The starting design, an antibody Fv, sat with its heavy-chain loops against the target, a helix-turn-helix domain-containing protein from the Patescibacteria group. All structures and binding changes here were predicted by computation, not observed.

Target: MSLGDDWPDLLTVKEVAKILRVAPLTVKRWGKRGKLPAIRINSRGDRRYKKEAVLWLLGAQPTEAGQTSNQ

Starting design: VH: QVQLVQSGGGLVQPGGSLRVSCAASGFTLSRYWMDWVRQAPGKGFEWVGRSRYEPNDYTTEYAASVRGRFTISRHTSEDLLYLELNTVKTEDTAVYFCARLGVYLGPGLGTAEALTIWGQGTMVTVSS VL: DIQMTQSPSSVSASVGDRVIITCRASQGISSELAWYQQKPGRAPRLLIYDASRLESGVPSRFSGRGSGTEFTLTINSLQPEDFATYYCQQEKSNPFTFGGGTKVEIK

A model of the two together, with the target as the first chain:
Amino acid sequence: MSLGDDWPDLLTVKEVAKILRVAPLTVKRWGKRGKLPAIRINSRGDRRYKKEAVLWLLGAQPTEAGQTSNQ
Amino acid sequence: QVQLVQSGGGLVQPGGSLRVSCAASGFTLSRYWMDWVRQAPGKGFEWVGRSRYEPNDYTTEYAASVRGRFTISRHTSEDLLYLELNTVKTEDTAVYFCARLGVYLGPGLGTAEALTIWGQGTMVTVSS
Amino acid sequence: DIQMTQSPSSVSASVGDRVIITCRASQGISSELAWYQQKPGRAPRLLIYDASRLESGVPSRFSGRGSGTEFTLTINSLQPEDFATYYCQQEKSNPFTFGGGTKVEIK
Repeated sequence: MSLGDDWPDLLTVKEVAKILRVAPLTVKRWGKRGKLPAIRINSRGDRRYKKEAVLWLLGAQPTEAGQTSNQ
Repeated sequence: QVQLVQSGGGLVQPGGSLRVSCAASGFTLSRYWMDWVRQAPGKGFEWVGRSRYEPNDYTTEYAASVRGRFTISRHTSEDLLYLELNTVKTEDTAVYFCARLGVYLGPGLGTAEALTIWGQGTMVTVSS
Repeated sequence: DIQMTQSPSSVSASVGDRVIITCRASQGISSELAWYQQKPGRAPRLLIYDASRLESGVPSRFSGRGSGTEFTLTINSLQPEDFATYYCQQEKSNPFTFGGGTKVEIK
């Protein structure tokens, strides 16, 4: 089982913050830097994040799970 | 095994065009930011540009020295990255490397980055 | 653009020597600096990221330190495979910029 296999394809700010162990504001800042782009899903600005972007930020590939160097 | 295998290159006249290719093996290219970096003979490195990944719609960014002349693109289903050099100048003579941008996370880190996987390099010579 | 200045440009050393390479940034880059090794005709290899963190598979005789504008790469007890050119690179801002290189040669 590779990292992220049991995640939904689109993650909320809260889900990303929990996975990365950071504040939701930090998640939004990484979005501004372009490394974790947000998908806005309504006029209120609610955000979703592709799980692939979260995995890239963690430095893991699904086929290389268990060798993550950042812990 | 994770690697980048480059092809293309060669001799081109000033004002001409050339394409360098970079094939990903052992990983899915669409999941990574990819950079081009060049090294003139006997010199250090110059960052050339970047193709961002699928969540960024593969948007690109270029060094001022090549903007408007070079184009980075991908063939997403085949894990291929391209650098198209147009309107080349003798100053563009260099070995061109594709490289995968890695991101590291950990306690006390912000986003730390490095070019973790490099292709073998492709020589481009611009000469009359 | 952030300019990266490396010194020395070359060093002659023997196997077993301690080699220290310095890199200076023209403005503060926190710890956002990487070190690479390159042998002739080959692609660079990442050694150190975030100024001081060792990439997986890199021997522990390599170490990095520094923050702000001054950084060092140390090779403790130089080995035959360490004769190469070393480059620093800042990751603070685009465009990424590199030091001019330090060639480590056999004495």

Numbering is sequential along each chain. H: and L: mark the heavy and light chains, and unprefixed residues belong to the target. CDR-H3 covered a hydrophobic helical patch, with H:Val103, H:Leu105 and H:Thr111 spread over Trp30, Trp56, Leu57 and Leu58. H:Trp33, H:Tyr53 and H:Asn56 held the Gly34–Lys35 loop. This design was the first template, the best-so-far sequence on which mutations were made.

The first design carried H:p.Phe27Thr + H:p.Trp33Gln. H:Phe27 had no steady target contact, while H:Trp33 lay against Gly34 and Lys35. The variant's predicted affinity probably sank below the template's. No reliable pose emerged; glutamine may have been a poor substitute for a broad ring against this loop.

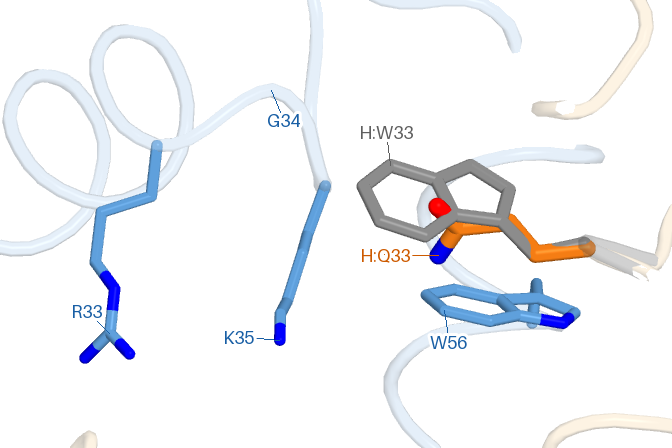
H:p.Trp33Gln overlaid on the template pose near Gly34 and Lys35, with the old side chain gray, the new one orange and target residues blue. In every panel, a dashed line is a polar contact in that particular model; the text follows the consensus of the predictions, so the two can differ.

Next came H:p.Pro55Phe + H:p.Leu109Gln + H:p.Thr111Leu + H:p.Glu113Ser. H:Pro55 had touched Ala53, H:Thr111 had touched Trp30, H:Glu113 had grazed Lys35, and H:Leu109 had no partner. All told, the variant was predicted to bind more strongly, and it became the template. In a shifted pose, H:Phe55 covered Pro37, Glu52 and Ala53, H:Leu111 reached Trp30, Lys35 and Leu57, and H:Ser113 hydrogen-bonded to Lys35. H:Gln109 stayed free. Larger hydrophobic side chains plausibly filled the surface better, though no mutation could be credited alone.

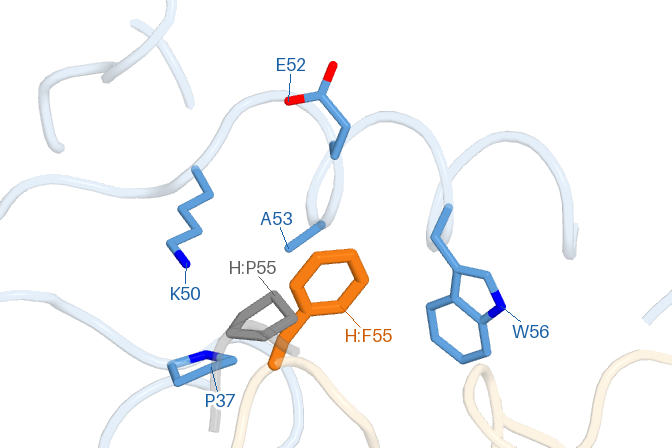
H:p.Pro55Phe beside Pro37, Glu52 and Ala53.

H:p.Trp33Lys + H:p.Tyr53Lys replaced the ring over Gly34 and Lys35, and a tyrosine that hydrogen-bonded to the Lys35 backbone and touched Pro37 and Trp56. Computed binding deteriorated sharply, with no dependable pose. The lysines probably sacrificed aromatic packing while bringing positive charge near Arg33 and Lys35.

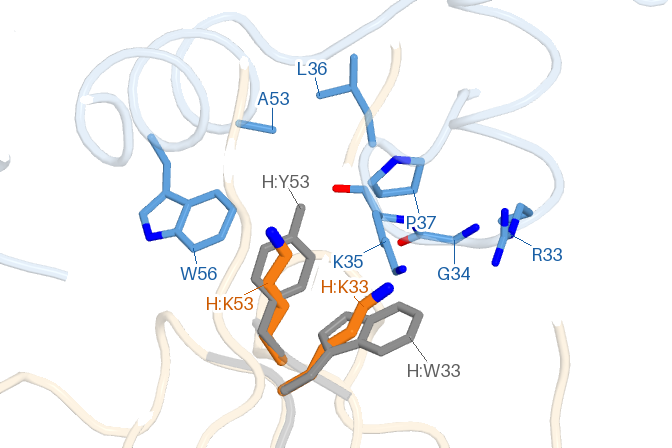
H:p.Trp33Lys + H:p.Tyr53Lys overlaid on the template pose near Lys35, Pro37 and Trp56.

In H:p.Tyr104Phe + H:p.Pro107Leu + H:p.Gln109Leu, only H:Tyr104 had reached the target, brushing Gln61. Predicted affinity probably fell below the template's. The pose was uncertain, and the old contacts offered little explanation.

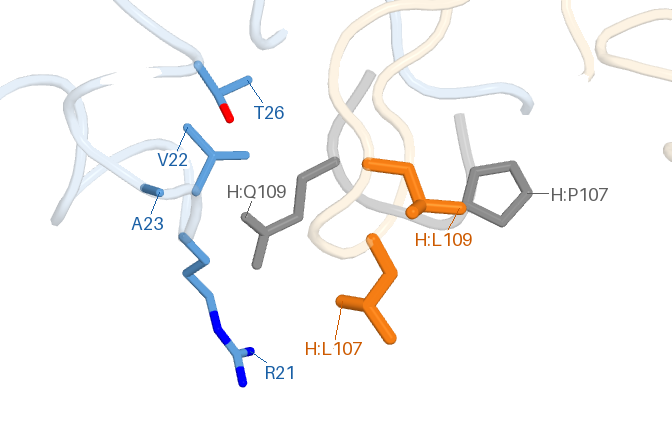
H:p.Pro107Leu + H:p.Gln109Leu with Arg21, Val22, Ala23 and Thr26.

H:p.Asn56His + H:p.Val103Ser changed an asparagine bonded to the Gly34 backbone and a valine that rested on Lys35 and Trp56, its backbone bonded to Gln61. Overall, the variant was expected to bind far more weakly. It could not be placed confidently; histidine may have missed the hydrogen bond, and serine offered less nonpolar surface.

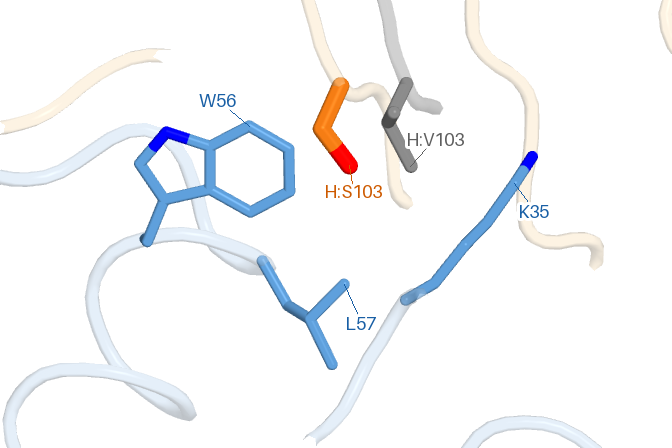
H:p.Val103Ser near Lys35, Trp56 and Leu57.

The next design was H:p.Leu29Phe + H:p.Leu101Asn + L:p.Glu91Asp. H:Leu29 had no partner, H:Leu101 skimmed Lys35, and L:Glu91 made a salt bridge to Lys35 and a backbone hydrogen bond to Arg33. Modelled binding improved, making this the template. L:Asp91 kept only the backbone bond, neither new heavy-chain residue held the target, and H:Tyr53 left Trp56. The contacts did not explain the gain.

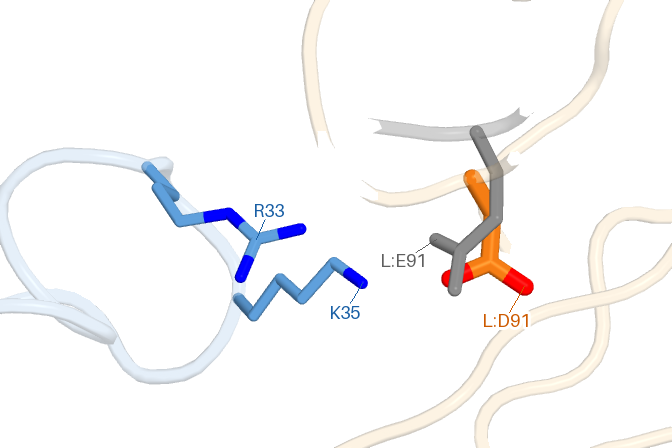
L:p.Glu91Asp beside Arg33 and Lys35.

H:p.Tyr32Val + H:p.Phe55Val + H:p.Leu111Met altered the packing of H:Tyr32 on Trp56 and Gln71, H:Phe55 around Pro37, and H:Leu111 on Trp30, Lys35 and Leu57. Predicted affinity dropped far below the template's. No convincing pose remained, perhaps because valines could not span the surfaces the rings had covered.

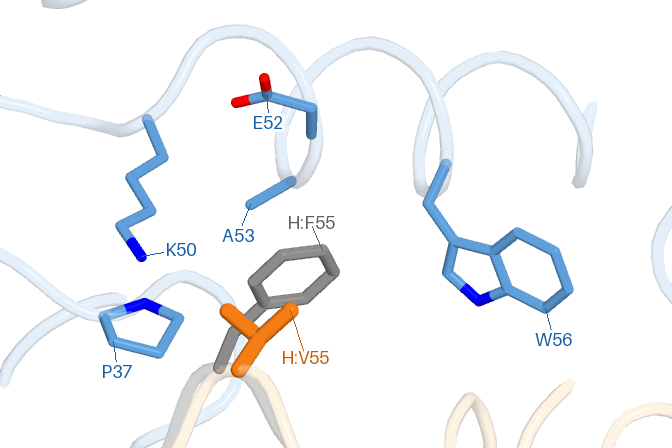
H:p.Phe55Val overlaid on the template pose near Pro37, Glu52 and Ala53.

H:p.Phe55Thr + L:p.Glu32Tyr exchanged the same phenylalanine and a glutamate salt-bridged to Arg33. On balance, the variant was computed to bind much more weakly, without a settled pose. Lost packing, lost charge pairing or both could have been responsible.

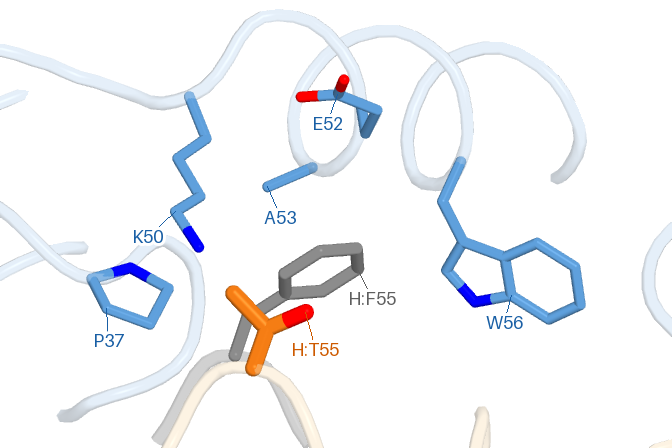
H:p.Phe55Thr overlaid on the template pose near Pro37, Glu52 and Ala53.

In H:p.Arg100Ser + H:p.Ser113Asp, the arginine had leaned on Gln71 and the serine now only grazed Lys35. Predicted binding worsened greatly, and placement was unreliable. Aspartate might have seemed a natural partner for lysine, but any benefit was evidently outweighed.

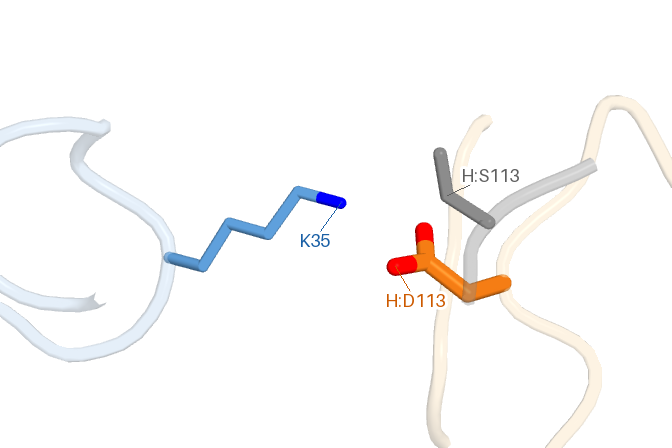
H:p.Ser113Asp near Lys35.

H:p.Gln109Leu + H:p.Ser113Asp paired that serine mutation with replacement of a glutamine lightly touching Val22, Thr26 and Trp30. Expected affinity sank well below the template's. H:Leu109 met Leu57 and H:Asp113 formed salt bridges with Arg33 and Lys35, but the pose moved, separating H:Tyr32 from Trp56 and H:Leu105 from Trp30. The new contacts apparently did not repay those losses.

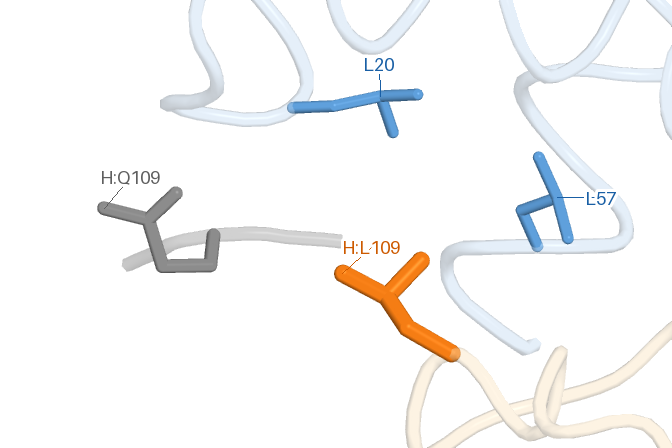
H:p.Gln109Leu near Leu20 and Leu57, with the template overlaid on the new pose.

L:p.Glu32Gln + L:p.Asp91Phe concerned the light chain's salt bridge and backbone hydrogen bond to Arg33. All told, the variant was predicted to bind far more weakly. No trustworthy pose was found, plausibly because acidic groups had been stripped from beside a basic stretch of the target.

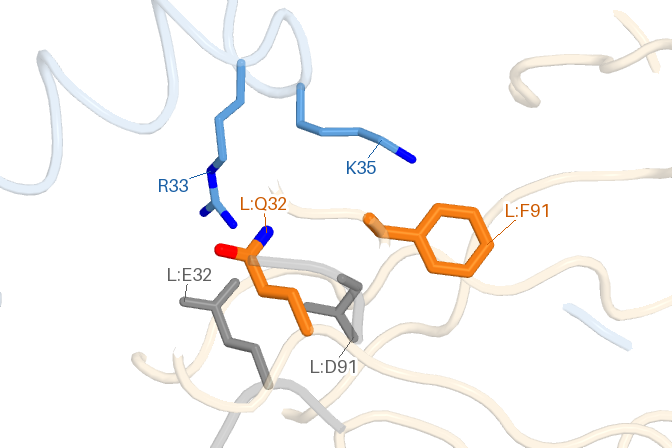
L:p.Glu32Gln + L:p.Asp91Phe beside Arg33 and Lys35.

H:p.Gly106Leu + L:p.Phe96Trp changed residues with no steady target contact. Computed binding improved greatly, and this became the template. H:Leu106 settled on Pro62 and neighboring H:Leu105 gained Ala60, while L:Trp96 stayed clear of the target. Leucine against the nonpolar proline ring likely extended the interface, though an indirect contribution from the tryptophan remained possible.

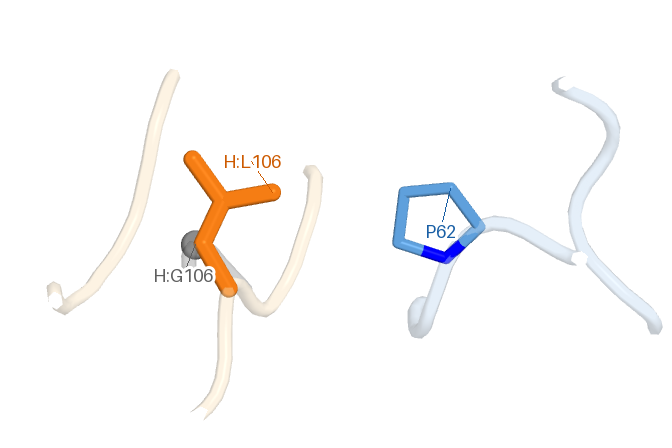
H:p.Gly106Leu beside Pro62.

Then came H:p.Arg31Asn + H:p.Tyr53Phe + H:p.Phe55Tyr + H:p.Asn56Glu. H:Arg31 had held Trp56 by packing and a backbone bond, H:Tyr53 and H:Asn56 had bonded to the Gly34–Lys35 backbone, and H:Phe55 had covered Pro37, Lys50, Glu52 and Ala53. Predicted affinity fell far below the template's, leaving the pose unresolved. Phenylalanine and glutamate lack the side-chain donors that had probably secured the loop.

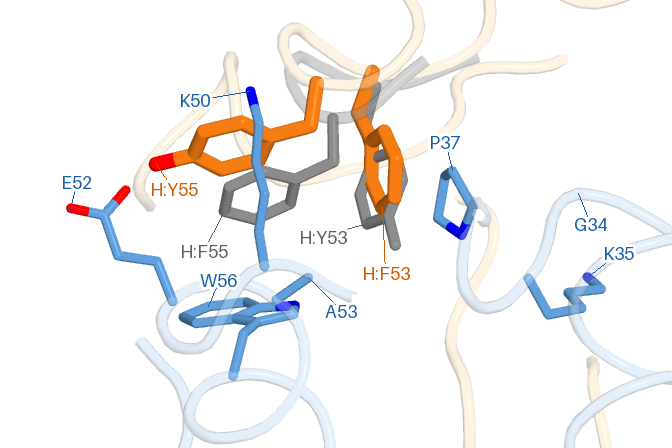
H:p.Tyr53Phe + H:p.Phe55Tyr overlaid on the template pose near Lys35, Pro37 and Glu52.

In H:p.Trp33Phe + H:p.Pro107Gly + H:p.Gln109Leu + H:p.Gly110Ser, H:Trp33 had covered Gly34 and Lys35, H:Gly110 had brushed Trp30, and the others had no partner. Overall, the variant was modelled as binding much more weakly. H:Phe33 kept the same partners and the new CDR-H3 residues made no steady contact, but the pose shifted and H:Thr28 lost its bonds to Gln71. The smaller ring or a reshaped CDR-H3 may have unseated the binder.

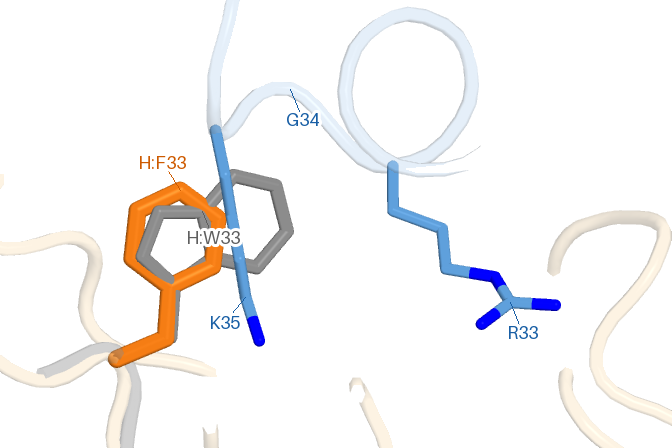
H:p.Trp33Phe near Gly34 and Lys35, with the template overlaid on the new pose.

H:p.Arg31Lys + H:p.Tyr53Asn + H:p.Leu111Thr + H:p.Ser113Pro altered residues touching Trp56, Pro37 and Trp30, along with the hydrogen bonds from H:Tyr53 and H:Ser113 to Lys35. Predicted binding deteriorated steeply, and no pose was credible. Smaller side chains and a proline probably loosened the hold around Lys35.

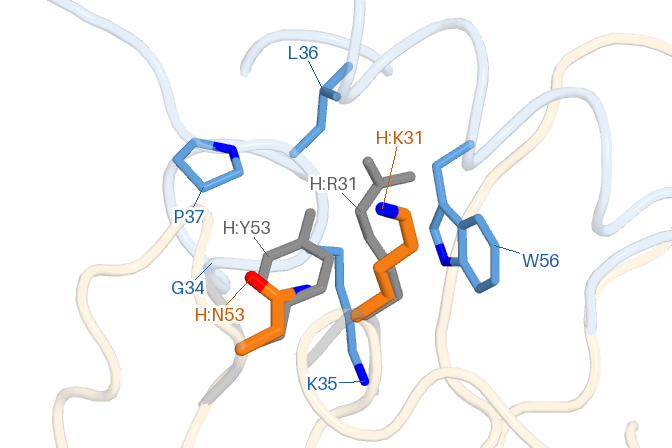
H:p.Arg31Lys + H:p.Tyr53Asn overlaid on the template pose near Lys35, Pro37 and Trp56.

H:p.Tyr32Met + H:p.Tyr53His + H:p.Phe55Tyr + L:p.Glu32Asp replaced the rings on Trp56 and around Pro37, plus the glutamate paired with Arg33. Computed affinity dropped far beneath the template's. The complex was not confidently modelled; the shorter histidine and aspartate may have fallen short of their partners.

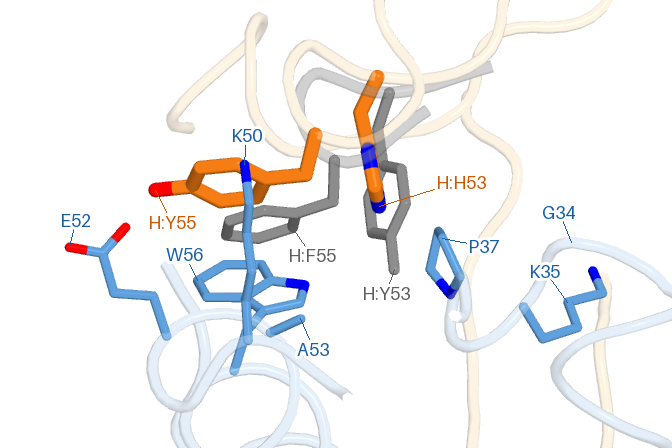
H:p.Tyr53His + H:p.Phe55Tyr overlaid on the template pose near Lys35, Pro37 and Glu52.

In H:p.Leu111Tyr + H:p.Ser113Thr + L:p.Tyr49His + L:p.Ser56Arg, H:Leu111 had bridged Trp30, Lys35 and Leu57, and H:Ser113 had bonded to Lys35. L:Tyr49 had skimmed Pro62, and L:Ser56 had touched Gln67. On balance, the variant was expected to bind far more weakly. H:Tyr111 traded Leu57 for Arg33, the other new residues made only glancing contacts, and the pose moved, taking H:Tyr53 off Pro37. Tyrosine was possibly too bulky for leucine's niche.

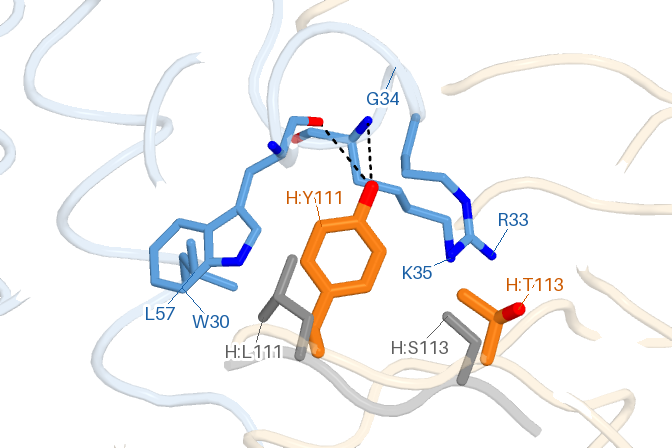
H:p.Leu111Tyr + H:p.Ser113Thr near Trp30, Arg33, Lys35 and Leu57.

H:p.Tyr32Met + H:p.Tyr104Leu + H:p.Leu111Ile + L:p.Ser56Gln changed, respectively, the residues on Trp56, on Pro62 and Thr68, in the niche beside Trp30, and on Gln67. Modelled binding deteriorated markedly. Most partners were retained and L:Gln56 added a hydrogen bond to Gln67, but H:Leu104 missed Pro62 and H:Leu105 lost Ala60. Thinner packing there may have contributed, though it hardly explained so large a drop.

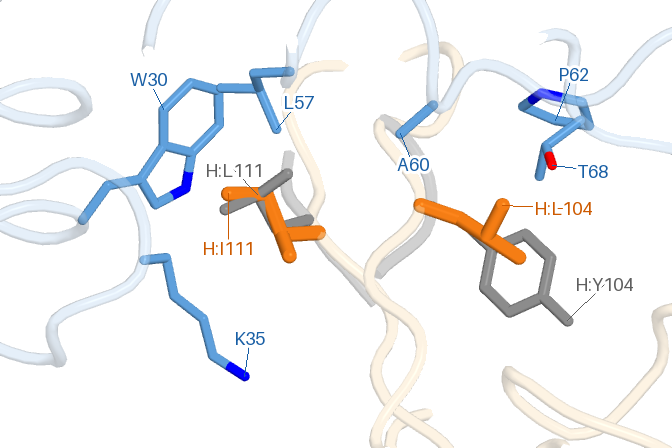
H:p.Tyr104Leu + H:p.Leu111Ile with Trp30, Leu57, Ala60, Pro62 and Thr68.

The best design overall was the template established by H:p.Gly106Leu + L:p.Phe96Trp. It also retained H:p.Leu29Phe + H:p.Pro55Phe + H:p.Leu101Asn + H:p.Leu109Gln + H:p.Thr111Leu + H:p.Glu113Ser + L:p.Glu91Asp. Its interface was modelled confidently, and its predicted binding far exceeded the starting design's.

Final design: VH: QVQLVQSGGGLVQPGGSLRVSCAASGFTFSRYWMDWVRQAPGKGFEWVGRSRYEFNDYTTEYAASVRGRFTISRHTSEDLLYLELNTVKTEDTAVYFCARNGVYLLPGQGLASALTIWGQGTMVTVSS VL: DIQMTQSPSSVSASVGDRVIITCRASQGISSELAWYQQKPGRAPRLLIYDASRLESGVPSRFSGRGSGTEFTLTINSLQPEDFATYYCQQDKSNPWTFGGGTKVEIK

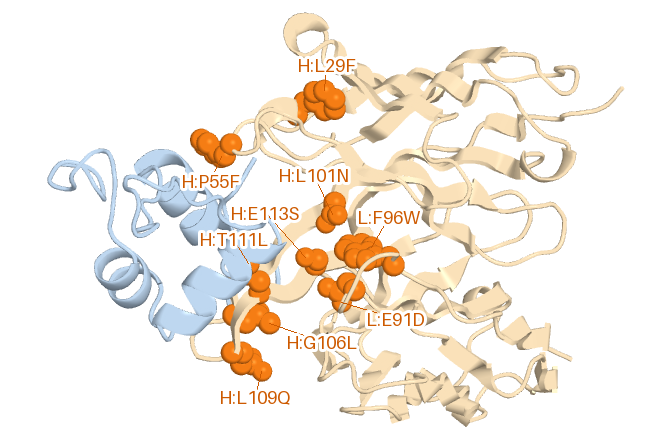
The whole final complex, with the target pale blue, the binder pale orange and side chains that differ from the start as orange spheres.

Although mutations were always tested in groups, the predictions favored a consistent arrangement. Leucines at H:105, H:106 and H:111 covered the nonpolar surface of Trp30, Leu57, Ala60 and Pro62. Aromatics supplied the flanking packing: H:Tyr32 on Trp56, H:Trp33 on Gly34 and Lys35, H:Phe55 around Pro37, and H:Tyr104 on Pro62. The Arg33–Lys35 stretch was best served by neutral hydrogen-bonding side chains at H:Tyr53, H:Asn56 and H:Ser113, with acidic L:Glu32 and L:Asp91 alongside Arg33.

The predictions disfavored designs that shrank those rings, put lysines against the basic loop, neutralized the light-chain acids, or replaced H:Leu111 even conservatively. They also disfavored designs with aspartate at H:113 or leucine restored at H:109, even when a new salt bridge or hydrophobic contact appeared.